The target was HypA from Phycisphaerae, a nickel metallochaperone involved in hydrogenase maturation.

Target sequence: MAQGTAMVCTNCQFSLEAWEDGNPYGIDADKLLIEGLSRQEAKVNFYHPQPPPDGAFEFGVDVPHLCLACAFEFCVDNEEPTSTCPSCQSPKICDLWELESKTCPKCRRGTFVSDGFMIS

Starting sequence of the 93-residue minibinder: GIILMIRYNGEIKIFDVVSIEELREILNSFPDEILEHFGVENVDDLIRVMLELYREYVKDSSSDYPFPYKKIRSPPAGVSDDDIVIIVRPRKR

Structure prediction before any mutation:
Amino acid sequence: MAQGTAMVCTNCQFSLEAWEDGNPYGIDADKLLIEGLSRQEAKVNFYHPQPPPDGAFEFGVDVPHLCLACAFEFCVDNEEPTSTCPSCQSPKICDLWELESKTCPKCRRGTFVSDGFMIS
Amino acid sequence: GIILMIRYNGEIKIFDVVSIEELREILNSFPDEILEHFGVENVDDLIRVMLELYREYVKDSSSDYPFPYKKIRSPPAGVSDDDIVIIVRPRKR
């Protein structure tokens, strides 16, 4: 069972879905080794209750983040983590699950609050 | 009361729920596939989990922020047909 919440700016209502378990993935061996695709291109996501993809051999999680400087939305791969926003290079990046009380980068006037909960 | 939104088979249904009996009737109206998805044996187990999460949400939230549900995160157009999502919001006072 996956758990989540809507993170919503109190001022401008910019909102994001924050899921505790992120986006799990496996690496498809055929895509990586036979087709010659990059590791990132060979990722195959799977979500509860889906089983891991057949032929996948390396598993990880793409963790959704928000840049608190420029509002760029991106994922940080927990197996190859980065520490800066790929768009503006700011170190002020935040896991969506941790957004509560952070200043909204869109309007810079509100903070994020959790608005209910969701399960999948 | 709560606002309950259930995404199932690319469709989103919205319910204004004021009692546990009403919640049970709503959840029982969905195929048993929903129970398998959430890894519970019956509807009452699902309700117990939802009530535990709701209680933790209310305990941790002190916001008086009047916020309408802004958008449905997944489009109804067949994307993630395997995604079953239950969304619970406190009703705005």

The site centered on the target's C-terminal strand, where F117 and I119 paired through backbone hydrogen bonds with binder V88 and I86. The binder's helices and loops reached surrounding target residues, including M1, Q13, E17 and H48. All structures and outcomes were computed, and nothing was measured in the laboratory. Each mutant was compared with its parent, the best design up to that point.

The first mutant, P68→N/P76→L/S80→P, altered two loop residues and one in helix 4, none in steady contact with the target. It was a better predicted binder and became the parent. L76 packed against target F74 and C75, P80 met target Y47, and N68 grazed target S15 and E17. Binder Y57 also traded a hydrogen bond to the target's S114 backbone for one to Q3. Added nonpolar contact may have helped, but no single mutation could be credited.

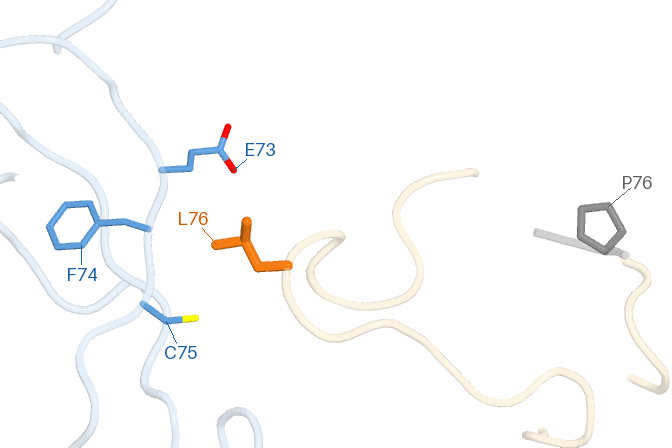
P76→L near target E73, F74 and C75, with the old binder laid onto the new pose (old side chain gray, new one orange, target residues blue). Here and below, any dashes link polar atoms that lie close in one sampled model; the text goes by what most predictions agree on, which may be fewer bonds.

V49→I enlarged a helix 3 residue that lay against target M1. The mutation was computed to be favorable and was kept. Isoleucine touched the same methionine, while binder R89 lost contacts with target D115, so the contacts did not explain the gain.

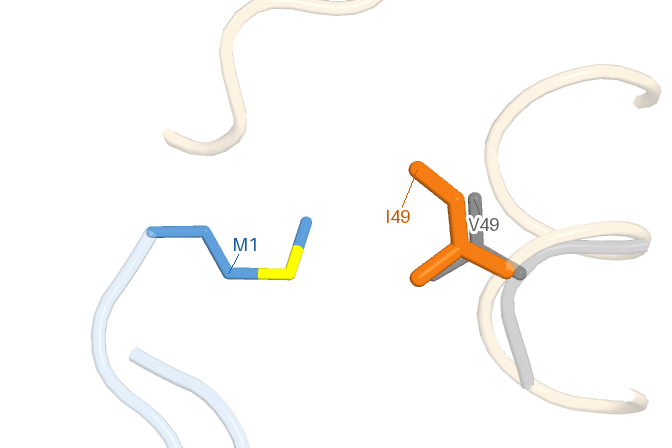
V49→I beside target M1.

P75→M replaced a helix 4 proline that had no steady target contact. This mutant came out ahead in the prediction and became the parent. The pose shifted, M75 packed against target E17, W19 and M118, and binder K71 gained a hydrogen bond to the backbone of target S15, although I49 left target M1. The long, flexible methionine probably reached a largely nonpolar patch that proline could not, and removing proline may also have suited the helix.

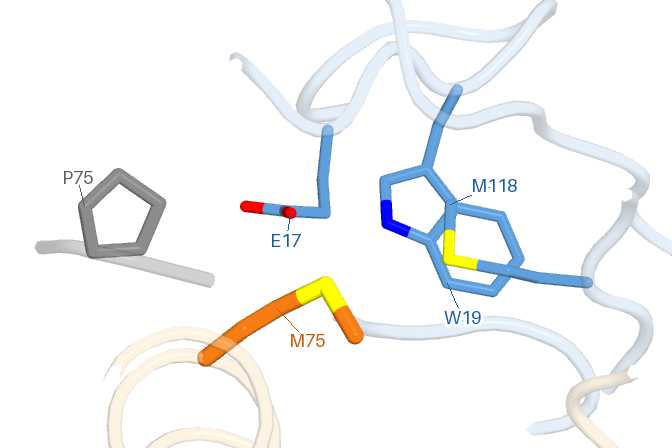
P75→M with target E17, W19 and M118, the old binder laid onto the new pose.

In strand 3, I87→L changed the residue resting on target M118. The result was a much poorer predicted binder. Leucine still touched M118, but the pose moved: binder M50 left target F117, and Y57 lost target Q3 and T5, bonding instead to the backbone of S114 and G116. Isoleucine branches at its β-carbon and favors strands, so it may have held this segment in a better shape.

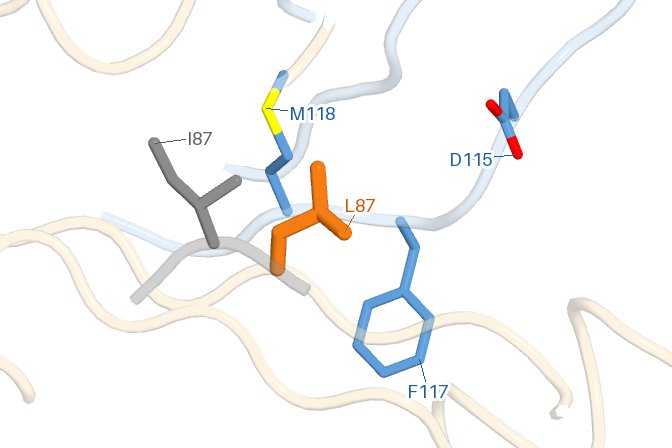
I87→L with target D115, F117 and M118.

L46→I concerned a helix 3 residue that only brushed target I119. It came out behind in the prediction. I46 had no steady target contact, and binder H37 lost its packing on target P49. A β-branched side chain may have fitted less well in this helix.

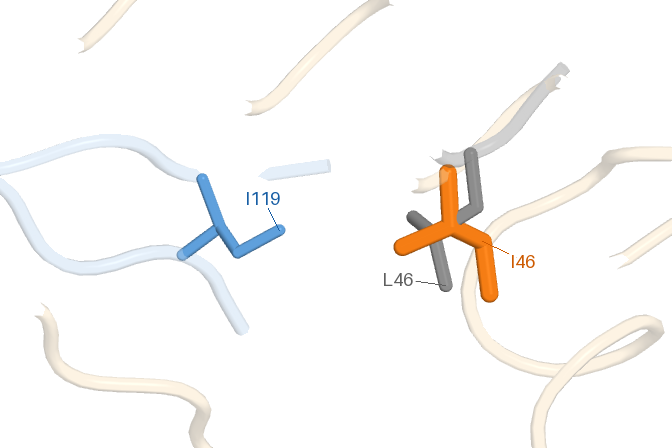
L46→I near target I119.

Y57→N/S62→N/M75→P combined three mutations. In helix 3, Y57 had hydrogen-bonded to target Q3 and packed on T5, W97, S114 and F117. M75 had covered target E17, W19 and M118, and the loop residue S62 had no steady contact. The combination was computed to be unfavorable. N57 retained backbone bonding and the F117 contact but lacked the ring's wider reach, while N62 and P75 made no steady contacts. Shortening either large side chain could have accounted for the decline.

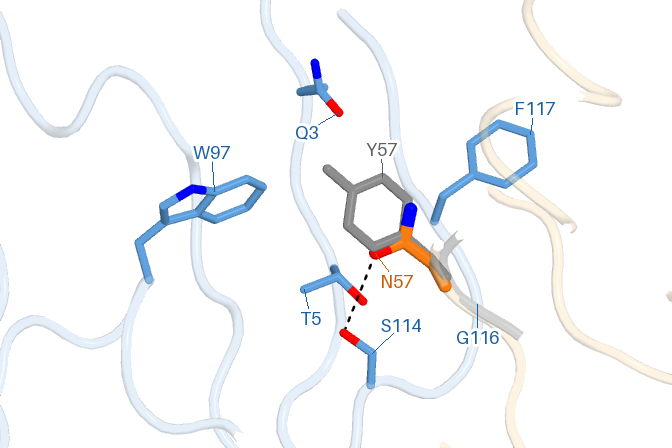
Y57→N with target Q3, T5, W97, S114, G116 and F117.

The loop proline that packed on target Q13 was changed by P66→S. This gave a poorer predicted binder. Serine scarcely reached Q13, though binder Y65 now touched it. Proline probably offered both a small packing surface and a stiffer loop.

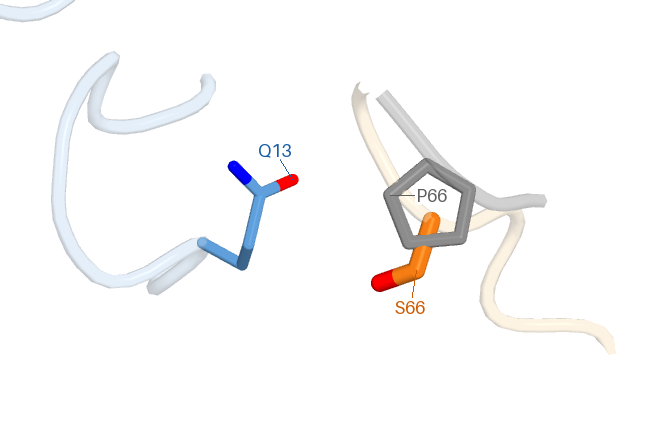
P66→S beside target Q13.

D82→E lengthened a loop residue that was hydrogen-bonded to target Q50. The prediction placed it behind the parent. Glutamate kept the bond and the charge, leaving no explanation in the contacts, although a longer side chain can cost more to immobilize.

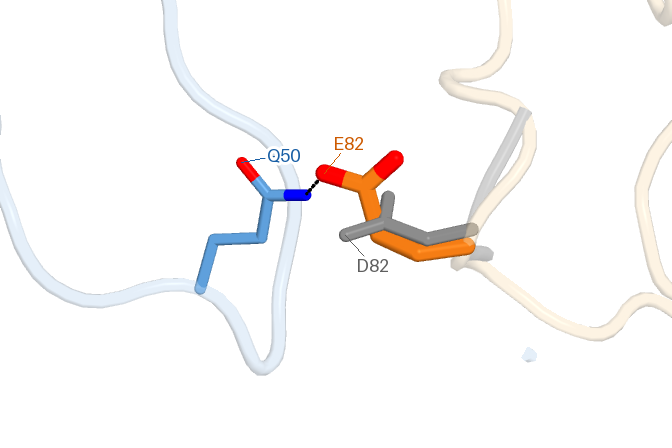
D82→E beside target Q50.

N9→R/A77→K/I87→L joined mutations at two positions without steady target contact, in a loop and in helix 4, to the strand mutation over target M118. It was computed to be strongly unfavorable. Neither R9 nor K77 engaged the target, and the pose shifted with the same losses at target F117, Q3 and T5 as for I87→L alone. The leucine was therefore the likely cause.

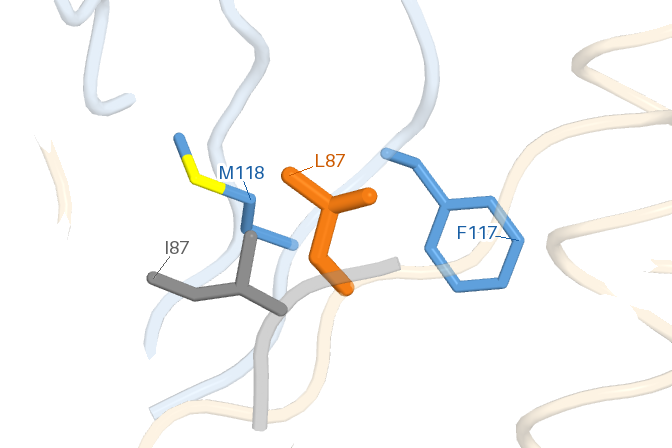
I87→L with target F117 and M118.

P66→G/V85→M/I86→L altered the proline on target Q13 and two strand 3 residues. V85 had lightly touched target W19, I119 and S120, and I86 had paired with and packed on I119. The mutant fell far behind in the prediction. M85 packed on W19 and S120 and L86 preserved the pairing, but G66 only skimmed the target, and binder Y65 and P80 lost target D115 and Y47, respectively. A looser loop and the removal of two β-branched strand residues were plausible causes that could not be separated.

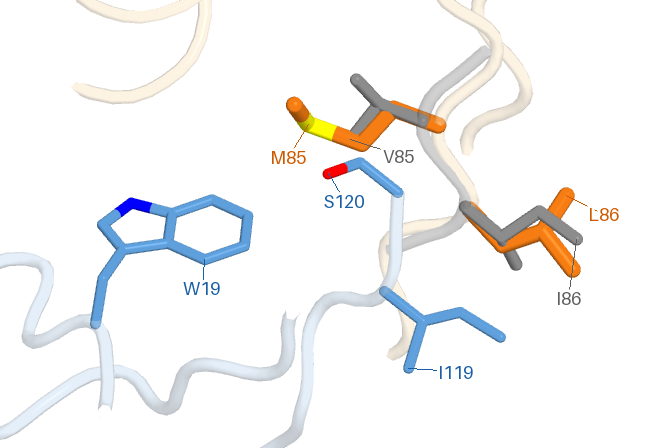
I86→L and V85→M with target W19, I119 and S120.

K71→D reversed the charge of a helix 4 residue that had bonded to the backbone of target S15 and lain along S15, L16 and E17. Predicted binding was much poorer. Aspartate made no steady contact, and the pose shifted, again with losses at target F117, Q3 and T5. Its short side chain could not donate lysine's hydrogen bond and was probably repelled by E17.

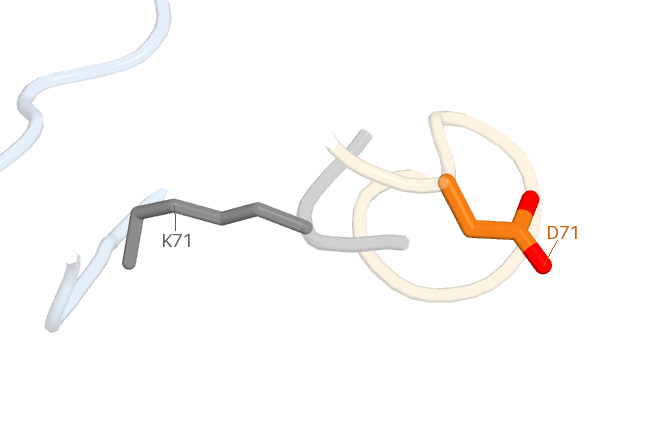
K71→D, with the old binder laid onto the new pose and no target residue close enough to draw.

A77→K/G78→N/V79→F spanned the end of helix 4 and the following loop, where only G78 had a steady contact, a backbone hydrogen bond to target Y47. The triple mutant was a better predicted binder and was carried forward. F79 packed against target W19, Y47 and H48, N78 rested on Y47, and K77 made no steady contact. Binder K71 also gained a salt bridge to target E17. Placing a phenyl ring among aromatic residues was a plausible source of the gain, but V79→F was not tested alone.

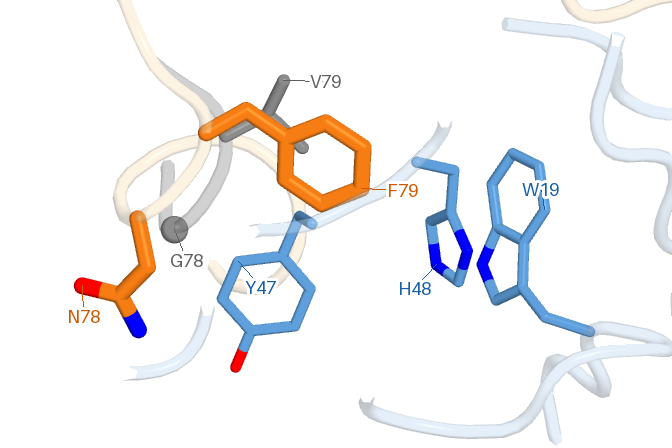
V79→F and G78→N with target W19, Y47 and H48.

I72→D/M75→P/I87→L replaced three hydrophobic residues: I72 on target E17, M75 on E17 and W19, and I87 on M118. The set was computed to be highly unfavorable. The pose moved, D72 and P75 only grazed the target, and L87 stayed on M118. An acid near E17 and the loss of methionine may both have hurt, but the contacts lost elsewhere matched those seen earlier with I87→L alone.

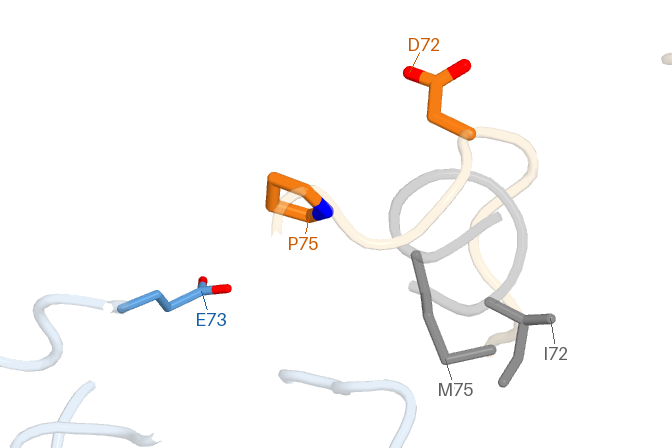
M75→P and I72→D near target E73, with the old binder laid onto the new pose.

I87→L, at the contact with target M118, was then tested alone in the current parent. It came out far behind in the prediction. Leucine kept M118, while the pose shifted and binder M50 and Y57 lost the same contacts as before. The mutations around position 79 had evidently not relieved the preference for isoleucine.

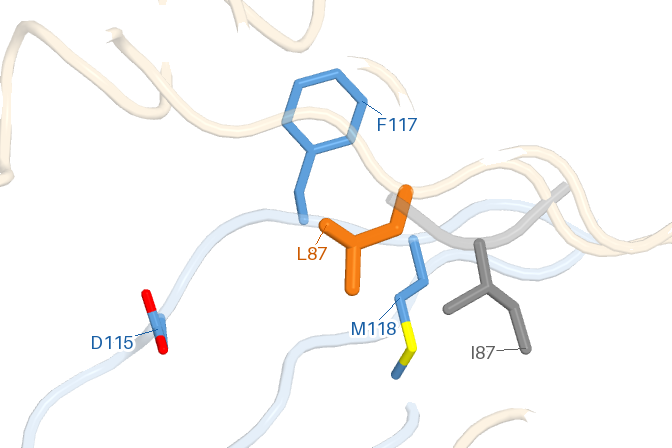
I87→L with target D115, F117 and M118.

S61→M/S62→N/M75→P changed two loop serines without steady target contact, along with the methionine on target E17 and W19. This was a poorer predicted binder. M61 reached target V113 and D115, but P75 merely brushed target E73. Binder K71 lost its salt bridge to E17, and F79 lost target H48. Proline may have disturbed how helix 4 presented its side chains.

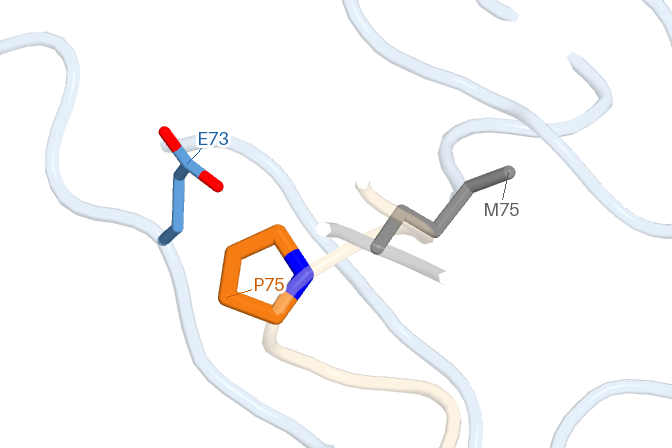
M75→P near target E73, with the old binder laid onto the new pose.

S61→M was next made by itself, at a loop position with no steady hold on the target. The mutant came out about level with the parent in the prediction and was not kept. This time M61 made no steady contact, so its packing in the triple mutant appeared to depend on the accompanying mutations.

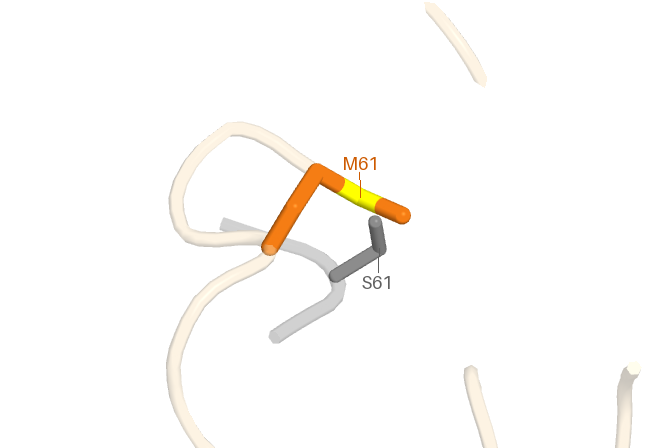
S61→M, with no target residue close enough to draw.

S62→N likewise isolated a mutation at a serine lacking steady target contact. It was computed to be roughly neutral, and the parent was retained. N62 stayed off the target, though binder S63 gained a hydrogen bond to target D115. With both serine mutations neutral alone, M75→P was the likeliest reason for the decline of S61→M/S62→N/M75→P.

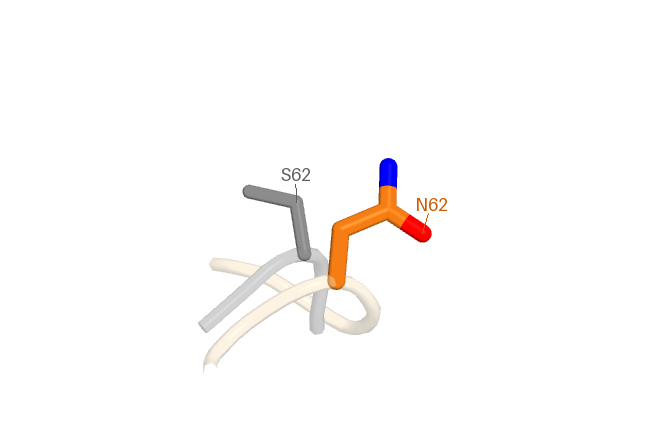
S62→N, with no target residue close enough to draw.

Y57→N/S62→N/I87→L combined that loop mutation with changes to the tyrosine spanning target Q3, T5, W97, S114 and F117 and the isoleucine on M118. It came out behind in the prediction. N57 bonded to target S114 and G116 and still touched F117, but lost Q3, T5 and W97. L87 remained on M118. The decline was smaller than for I87→L alone, so the effects were not additive, and the cost of leucine probably depended on its surroundings.

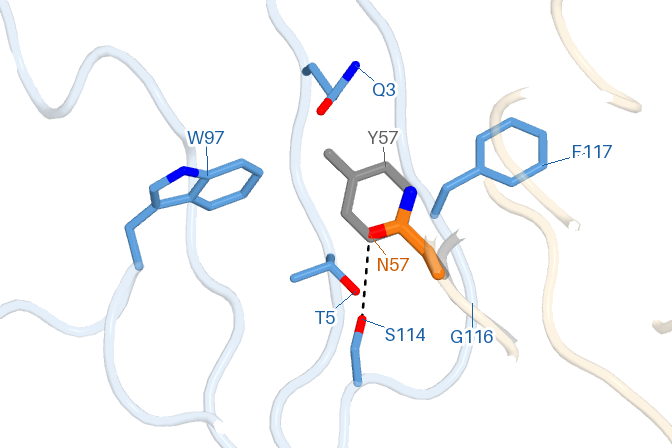
Y57→N with target Q3, T5, W97, S114, G116 and F117.

The best design carried V49→I/P68→N/P75→M/P76→L/A77→K/G78→N/V79→F/S80→P. It was a much better predicted binder than the starting design, and its interface was modelled with confidence.

Final sequence: GIILMIRYNGEIKIFDVVSIEELREILNSFPDEILEHFGVENVDDLIRIMLELYREYVKDSSSDYPFNYKKIRSMLKNFPDDDIVIIVRPRKR

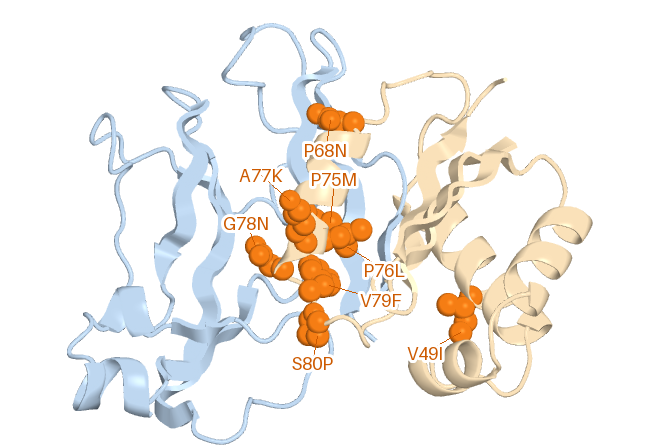
The final complex, with the target pale blue, the binder pale orange and side chains that differ from the start as orange spheres.

Overall, the predictions favored a binder strand paired with target F117 and I119 through V88 and I86, with β-branched I87 over target M118 and R89 salt-bridged to target D115. Hydrophobic and aromatic binder residues surrounded this strand: M50, L53 and Y54 on target F117, F38 on M1 and I119, and Y57 reaching Q3, T5 and W97. On the adjoining surface, the predictions favored a long, positive K71 by target S15 and E17, a flexible, nonpolar M75 on W19, and a rigid P66 on Q13. An aromatic F79 among target W19, Y47 and H48 belonged to the best design, though its contribution was not isolated.

The predictions disfavored leucine at binder position 87, aspartate at 71, serine at 66, isoleucine at 46 and glutamate at 82, as well as every combination that put proline back at 75 or shortened Y57. Several of these mutations looked conservative and kept their local contact, so side-chain shape appeared to matter as much as chemical class.